The target is a DUF59 domain-containing protein from Lactobacillales.

Target sequence: MSDSLNELPTEQQIMNERILEQLELVIDPELGIDIVNLGLVYQVEYREQNIAYVLMTLTTPACPLADIIFDEVDKAVKSLEEVDEVELELSFYPPWQPDRMSRYARIALGFSG

Starting minibinder: DDKLKKAYKILRELANKFVNEMIENGFKEDIDELKKKYLKEILEVIEEFSDDIDNFEEYAYSAFDRFVDIYLALYLNQ

Backbone model:
């Protein structure tokens, strides 16, 4: 059942993937790695009225550079012609953990594990 | 912007070195001496970049501590 559904993606699934691709352009300035590979993006959803919903976190609630990241998210996702507005929701629950990082992100940090 | 990225890259490299030395020392009582050594190196980074980055001294210590926690978690999750 689920494998069948994955063979022909819906239009929303296509747009969600395109939103994620734009989010890969957004670099966390402290870690120097994009927010998708860091595991900071919890959910994306392309919605009616050309709204892109982004649920994300930060590595810490006290991140002094959060506004830079939020501004870059807005710009990157709005570069998609099909997106008129970005609704960004910040959540620290669950708290971010380093195990959310992809293998690529770990290597980029200089961790050979 | 470029200066900010460079400053944090140096701090990440210091945190990685600190964690590697902690691992090599087996988390022994010498950790306080190791912290003092790395505090000195962090102060050199602060001196280099404070004219370019507002409030960098506080950000540098906070970022270093967080980077240490990240590298420790990655080592333990191997």
């Amino acid at each position: 059942m689920s494998d069948s559904l994955n063979e022909l993606p819906t239009e929303q699934q296509i747009m969600n993937e395109r939103i994620l691709e734009q989010l890969e352009l957004v670099i966390d300035p402290e870690l120097g790695i994009d927010i998708v590979n860091l595991g900071l993006v919890y959910q994306v959803e392309y919605r009616e009225q050309n709204i892109a919903y982004v649920l994300m976190t930060l590595t810490t609630p006290a991140c002094p550079l959060a506004d830079i990241i939020f501004d870059e998210v807005d710009k990157a996702v709005k570069s998609l012609e099909e997106v008129d507005e970005v609704e960004l929701e910040l959540s620290f629950y669950p708290p971010w953990q380093p195990d959310r990082m992809s293998r690529y992100a770990r290597i980029a940090l200089g961790f050979s594990g | 912007d470029d200066k900010l990225k460079k400053a944090y890259k140096i701090l990440r490299e210091l945190a990685n070195k600190f964690v590697n030395e902690m691992i090599e020392n087996g988390f022994k009582e010498d950790i306080d001496e190791l912290k003092k050594k790395y505090l000195k190196e962090i102060l050199e980074v602060i001196e280099e970049f404070s004219d370019d980055i507002d409030n960098f001294e506080e950000y540098a210590y906070s970022a270093f501590d967080r980077f240490v926690d990240i590298y420790l978690a990655l080592y333990l999750n191997q």

Every structure here is computed rather than measured, as is every judgment of whether an edit strengthens or weakens binding.

We begin in the binder's third helix with A63→T, which is likely a major setback. Alanine has no steady contact with the target, yet with threonine the complex can't be modelled reliably. Perhaps a branched side chain crowds this spot. The starting design remains the parent, the best so far, on which we build each mutant.

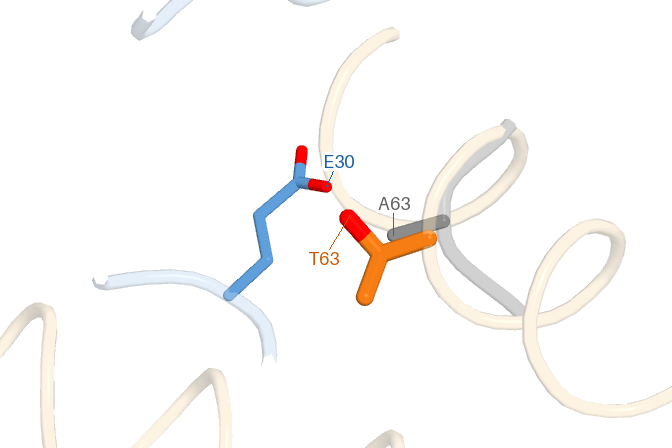
A63→T near target E30, laid onto the parent's pose, with the old side chain gray, the new one orange and the target blue. Throughout, dashed lines are the polar contacts of just the one model drawn; the description keeps to bonds found in a majority of the models.

Variant F67→I, assessed against the target, shows a large gain in predicted affinity. On helix 3, phenylalanine lies against target E30 and L31, while isoleucine keeps only E30. Binder Y71 loses its hydrogen bond to target L109's backbone, but binder R12 and Q78 gain bonds to the backbones of target P29 and S112, respectively. The smaller side chain may let both helices settle better. This is our new parent.

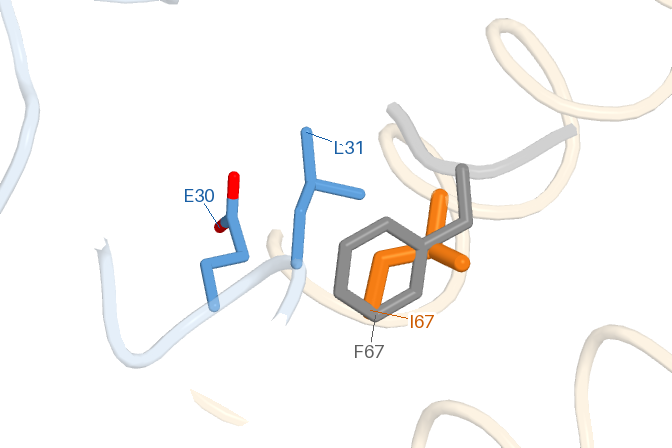
F67→I with target E30 and L31.

If I had to sum up the prediction for E44→K with Y71→F in a word, it'd be worse. Position 44, on helix 2, stays out of contact. On helix 3, F71 touches target L109 and F111 just as tyrosine does, but binder Q78 loses its hydrogen bonds to target S112. We can't tell which edit is responsible.

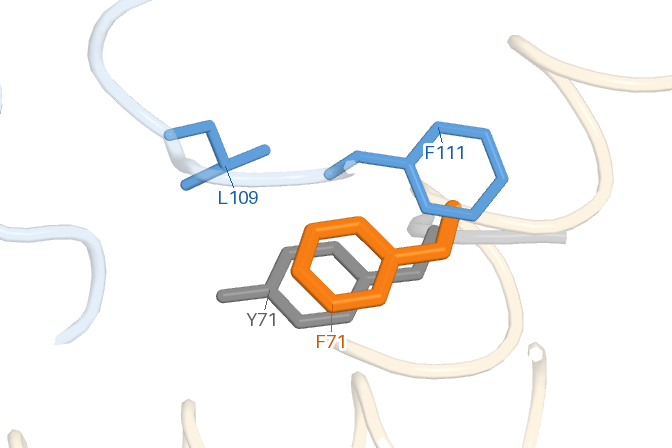
Y71→F with target L109 and F111.

Combining Y8→F, Y71→F and L74→I is a predicted loss for binding. Both phenylalanines preserve their contacts, with F8 on helix 1 still against target P29, E30 and L65. On helix 3, I74 holds target M101 and F111 but gives up P98 and R106. Leucine's shape may fill that space better, though the two missing hydroxyls could also matter.

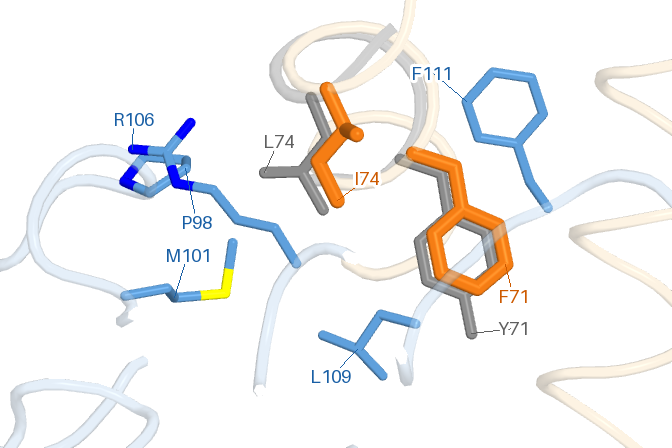
L74→I and Y71→F with target P98, M101, R106, L109 and F111.

At a glance, I70→F, A73→L and L74→Q together seem to hurt modelled binding badly. No dependable pose emerges. In the parent, all three helix 3 residues touch target P98, and I70 also meets target L31 and W96. Adding bulk and a polar amide could spoil this largely hydrophobic fit.

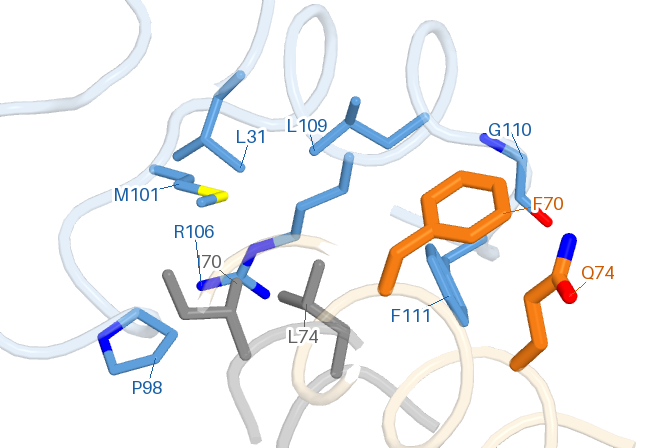
L74→Q and I70→F laid onto the parent's pose, near target L31, P98, M101, R106 and F111.

I70→E on its own is likely a severe setback. Again the binder can't be placed with confidence. Isoleucine nestles among target L31, W96 and P98, and a carboxylate there would presumably shed water without finding a partner for its charge.

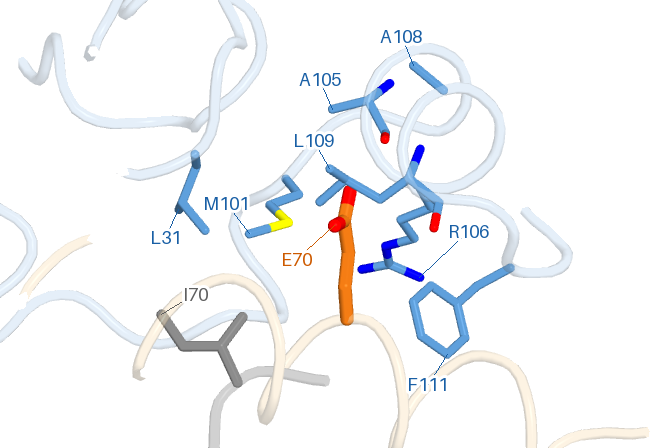
I70→E laid onto the parent's pose, near target L31, M101, R106, L109 and F111.

The mutant with Y8→R, I67→N and Q78→R shows a steep drop in predicted affinity. It has no trustworthy pose. The edits replace the ring against target P29, E30 and L65, the isoleucine against target E30, and the terminal glutamine bonded to target S112. Any of those changes could be costly.

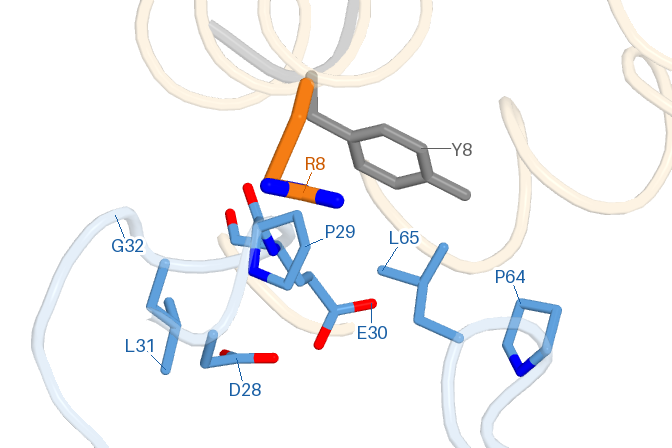
Y8→R laid onto the parent's pose, near target P29, E30, L31 and L65.

In a word, the forecast for I67→V is worse. Valine touches target L31 instead of E30, and binder R12 loses both its packing and its backbone hydrogen bond with target E30. With phenylalanine and valine both behind isoleucine, I infer that this position favors an intermediate size.

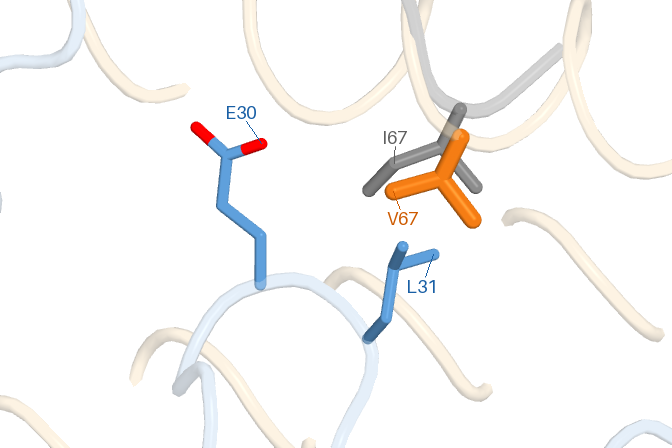
I67→V with target E30 and L31.

I42→A with Y71→F is a heavy loss for computed binding. F71 keeps target L109 but loses F111, and binder Q78's hydrogen bonds to target S112 disappear. Position 42, on helix 2, contacts the target in neither form, but trimming it might loosen the binder's own core.

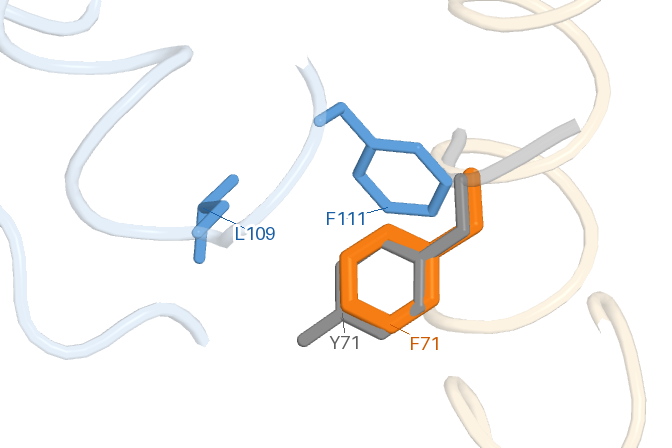
Y71→F with target L109 and F111.

A quick look at Y8→W with I67→F suggests much weaker predicted binding. Tryptophan keeps tyrosine's partners, target P29, E30 and L65. Phenylalanine regains target L31, and the starting pattern returns: binder Y71 bonds to target L109, while R12 and Q78 lose their bonds to the backbones of target P29 and S112. That implicates the reversal at 67 without clearing tryptophan.

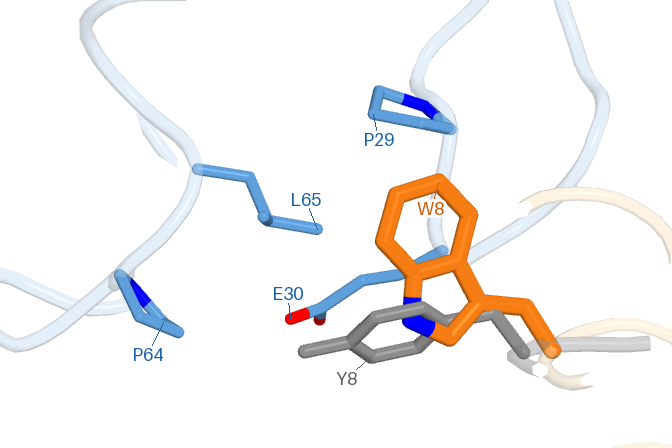
Y8→W with target P29, E30, P64 and L65.

A63→K is likely a serious setback. The parent's alanine only grazes target E30, and lysine might seem a natural partner for that acid, yet no reliable complex forms in the model. As with threonine, I suspect there is too little room.

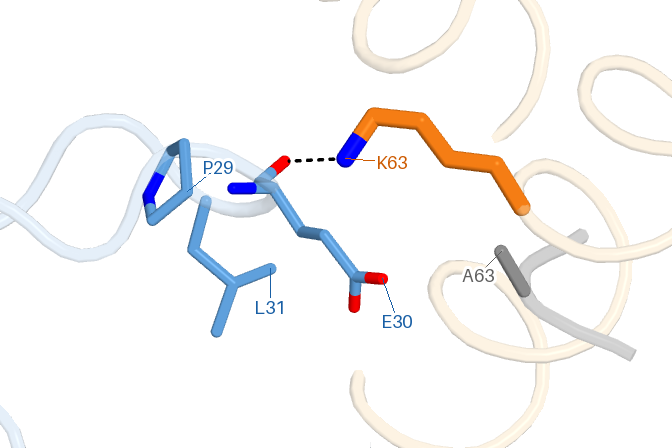
A63→K with target P29, E30 and L31.

Variant Q78→Y comes back with a loss in predicted affinity. At the binder's tail, glutamine touches target F111 and hydrogen-bonds to both the side chain and the backbone of target S112. Tyrosine merely brushes target R106, F111 and G113. The flexible amide seems better suited to this polar spot than a ring.

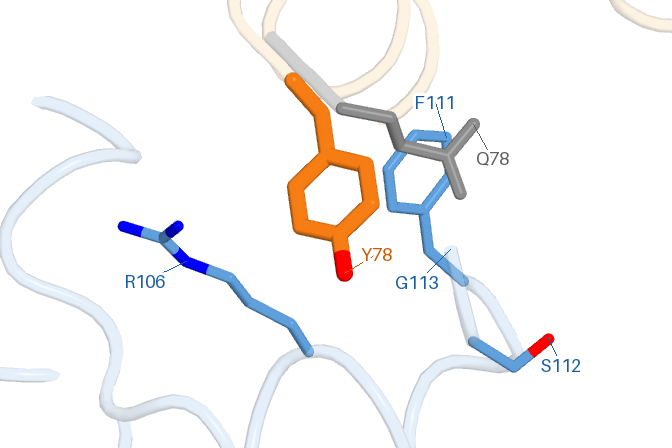
Q78→Y with target R106, F111, S112 and G113.

My one word for K5→F with D30→S, as modelled, is better. On helix 1, lysine has no lasting contact, whereas phenylalanine rests on target I27 and P29. Binder position 30, in a loop, stays clear of the target. The added hydrophobic contact is the plausible explanation, though it isn't tested alone. Both edits enter the parent.

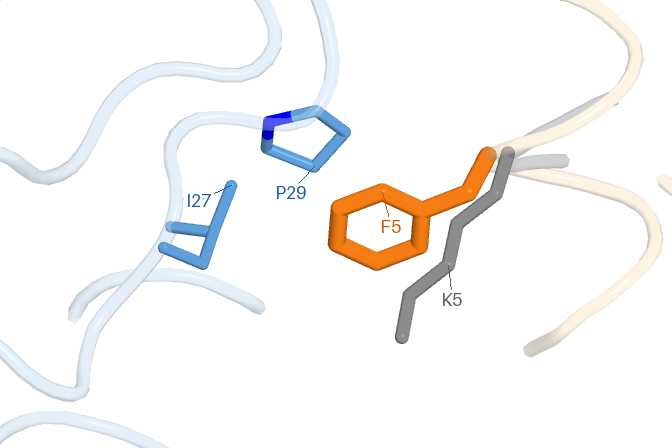
K5→F with target I27 and P29.

F5→Q with Y59→K is an expected loss for binding. Glutamine gives up target I27 and P29, and lysine, on helix 3, gives up target P64. Binder L4 and Y8 also lose hold of target L65. Binder R66 gains a salt bridge to target D28, but that apparently can't make up for the lost packing.

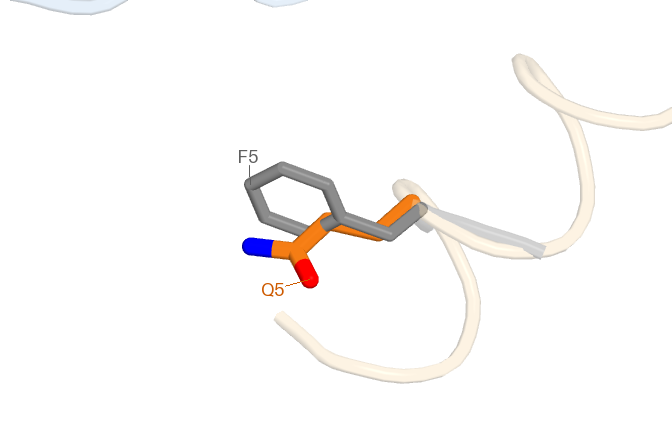
F5→Q, with the old binder laid onto the new pose and no target residue close enough to draw.

On a quick pass, Y8→W with A63→Q seems to damage predicted binding severely. The pose becomes uncertain. Both edits add bulk near target E30, but tryptophan at 8 has yielded a pose before, so my suspicion falls mainly on enlarging A63.

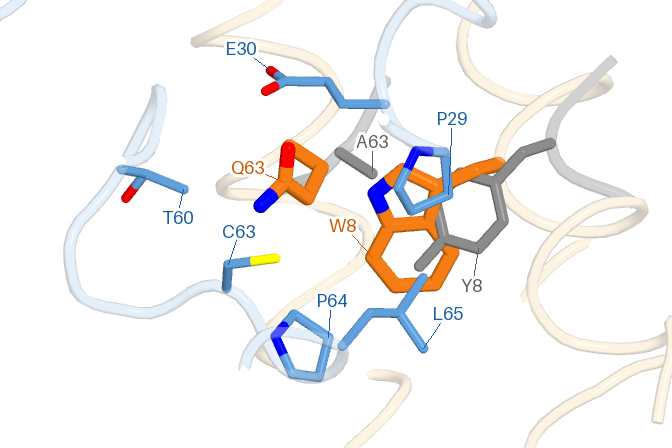
Y8→W and A63→Q with target P29, E30, T60, P64 and L65.

The combination V19→L, A63→T and A73→F is likely a big setback. F73 reaches beyond alanine's partner, target P98, to D99, M101 and R106, while L19 on helix 1 and T63 make no steady contact. The binder shifts, pulling L4 and Y8 off target P29 and F5 off target I27. New hydrogen bonds to target E30 don't appear to compensate.

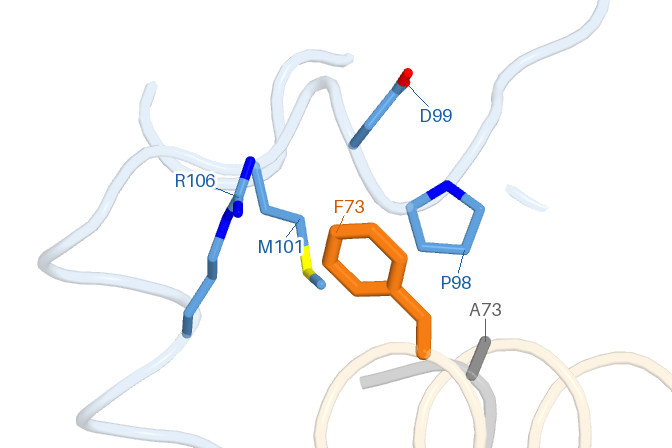
A73→F with target P98, D99, M101 and R106.

The mutant with N16→R, V19→L and A73→F delivers a gain in predicted affinity. Positions 16 and 19, previously out of contact on helix 1, now both meet target F111, and R16 hydrogen-bonds to target L109's backbone. F73 covers target P98 and D99. Two edits are shared with the previous mutant, which points to T63 as the trouble there, although R16 differs too. We carry all three forward, without crediting any one.

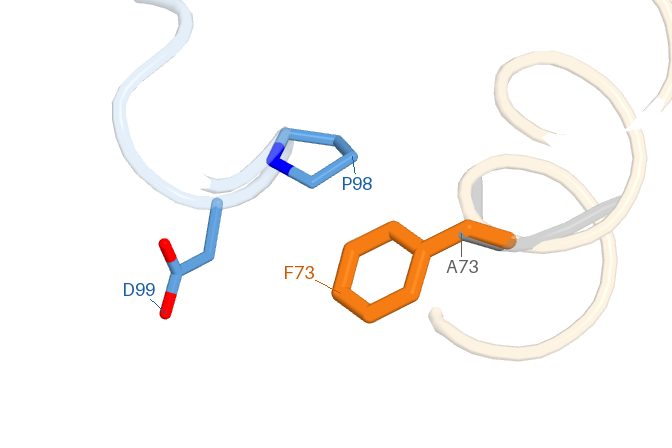
A73→F with target P98 and D99.

For Y8→M, I53→V and Y71→F, the prediction in a word is worse. Methionine keeps target P29 and E30 but loses L65, perhaps because it lacks the ring's breadth. F71 adds target L109 to its F111 contact, and position 53, in a loop, touches the target in neither form. The contacts don't single out a cause, and the parent stands.

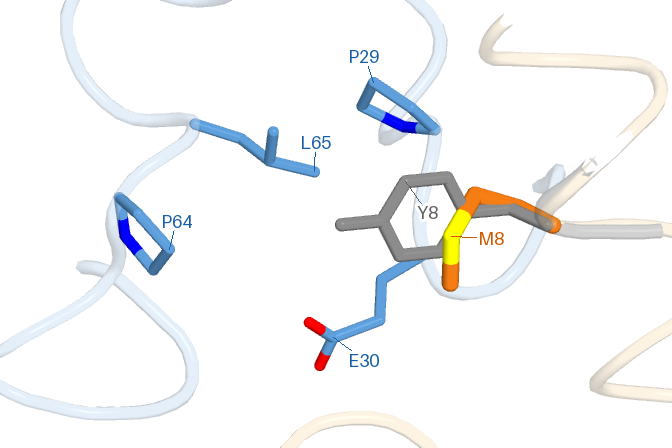
Y8→M with target P29, E30, P64 and L65.

That parent is the best design overall, carrying K5→F, N16→R, V19→L, D30→S, F67→I and A73→F. It has a confidently modelled interface and is predicted to bind far better than the start.

Final sequence: DDKLFKAYKILRELARKFLNEMIENGFKESIDELKKKYLKEILEVIEEFSDDIDNFEEYAYSAFDRIVDIYLFLYLNQ

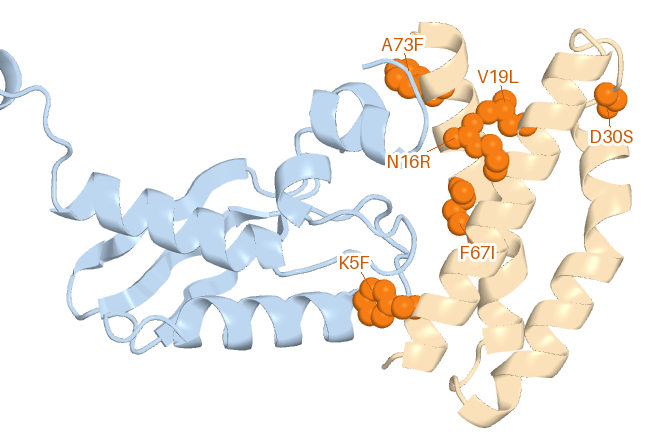
The final complex, with the target pale blue, the binder pale orange and side chains that differ from the start as orange spheres.

So what does this target want? Around its I27, P29, P64 and L65, the predictions favor hydrophobic cover from binder L4 and aromatic rings at 5, 8 and 59. Its P29–E30 loop takes backbone hydrogen bonds from binder R12, and its E30 forms a salt bridge with binder R66. Close by, isoleucine is preferred at binder position 67 and alanine at 63.

Across the target's L31, W96, P98 and M101, the predictions favor nonpolar binder residues: I70, F73 and L74. Target F111 gathers binder R16, L19, Y71, L74 and Y75, with hydrogen bonds close by from R16 to target L109 and from Q78 to target S112.

The models argue against enlarging binder position 63, putting an acid at 70, moving to phenylalanine or valine at 67, or trading Q78 for tyrosine. They also favor keeping tyrosine at 8 and 71, more tentatively, since every replacement there comes with other edits.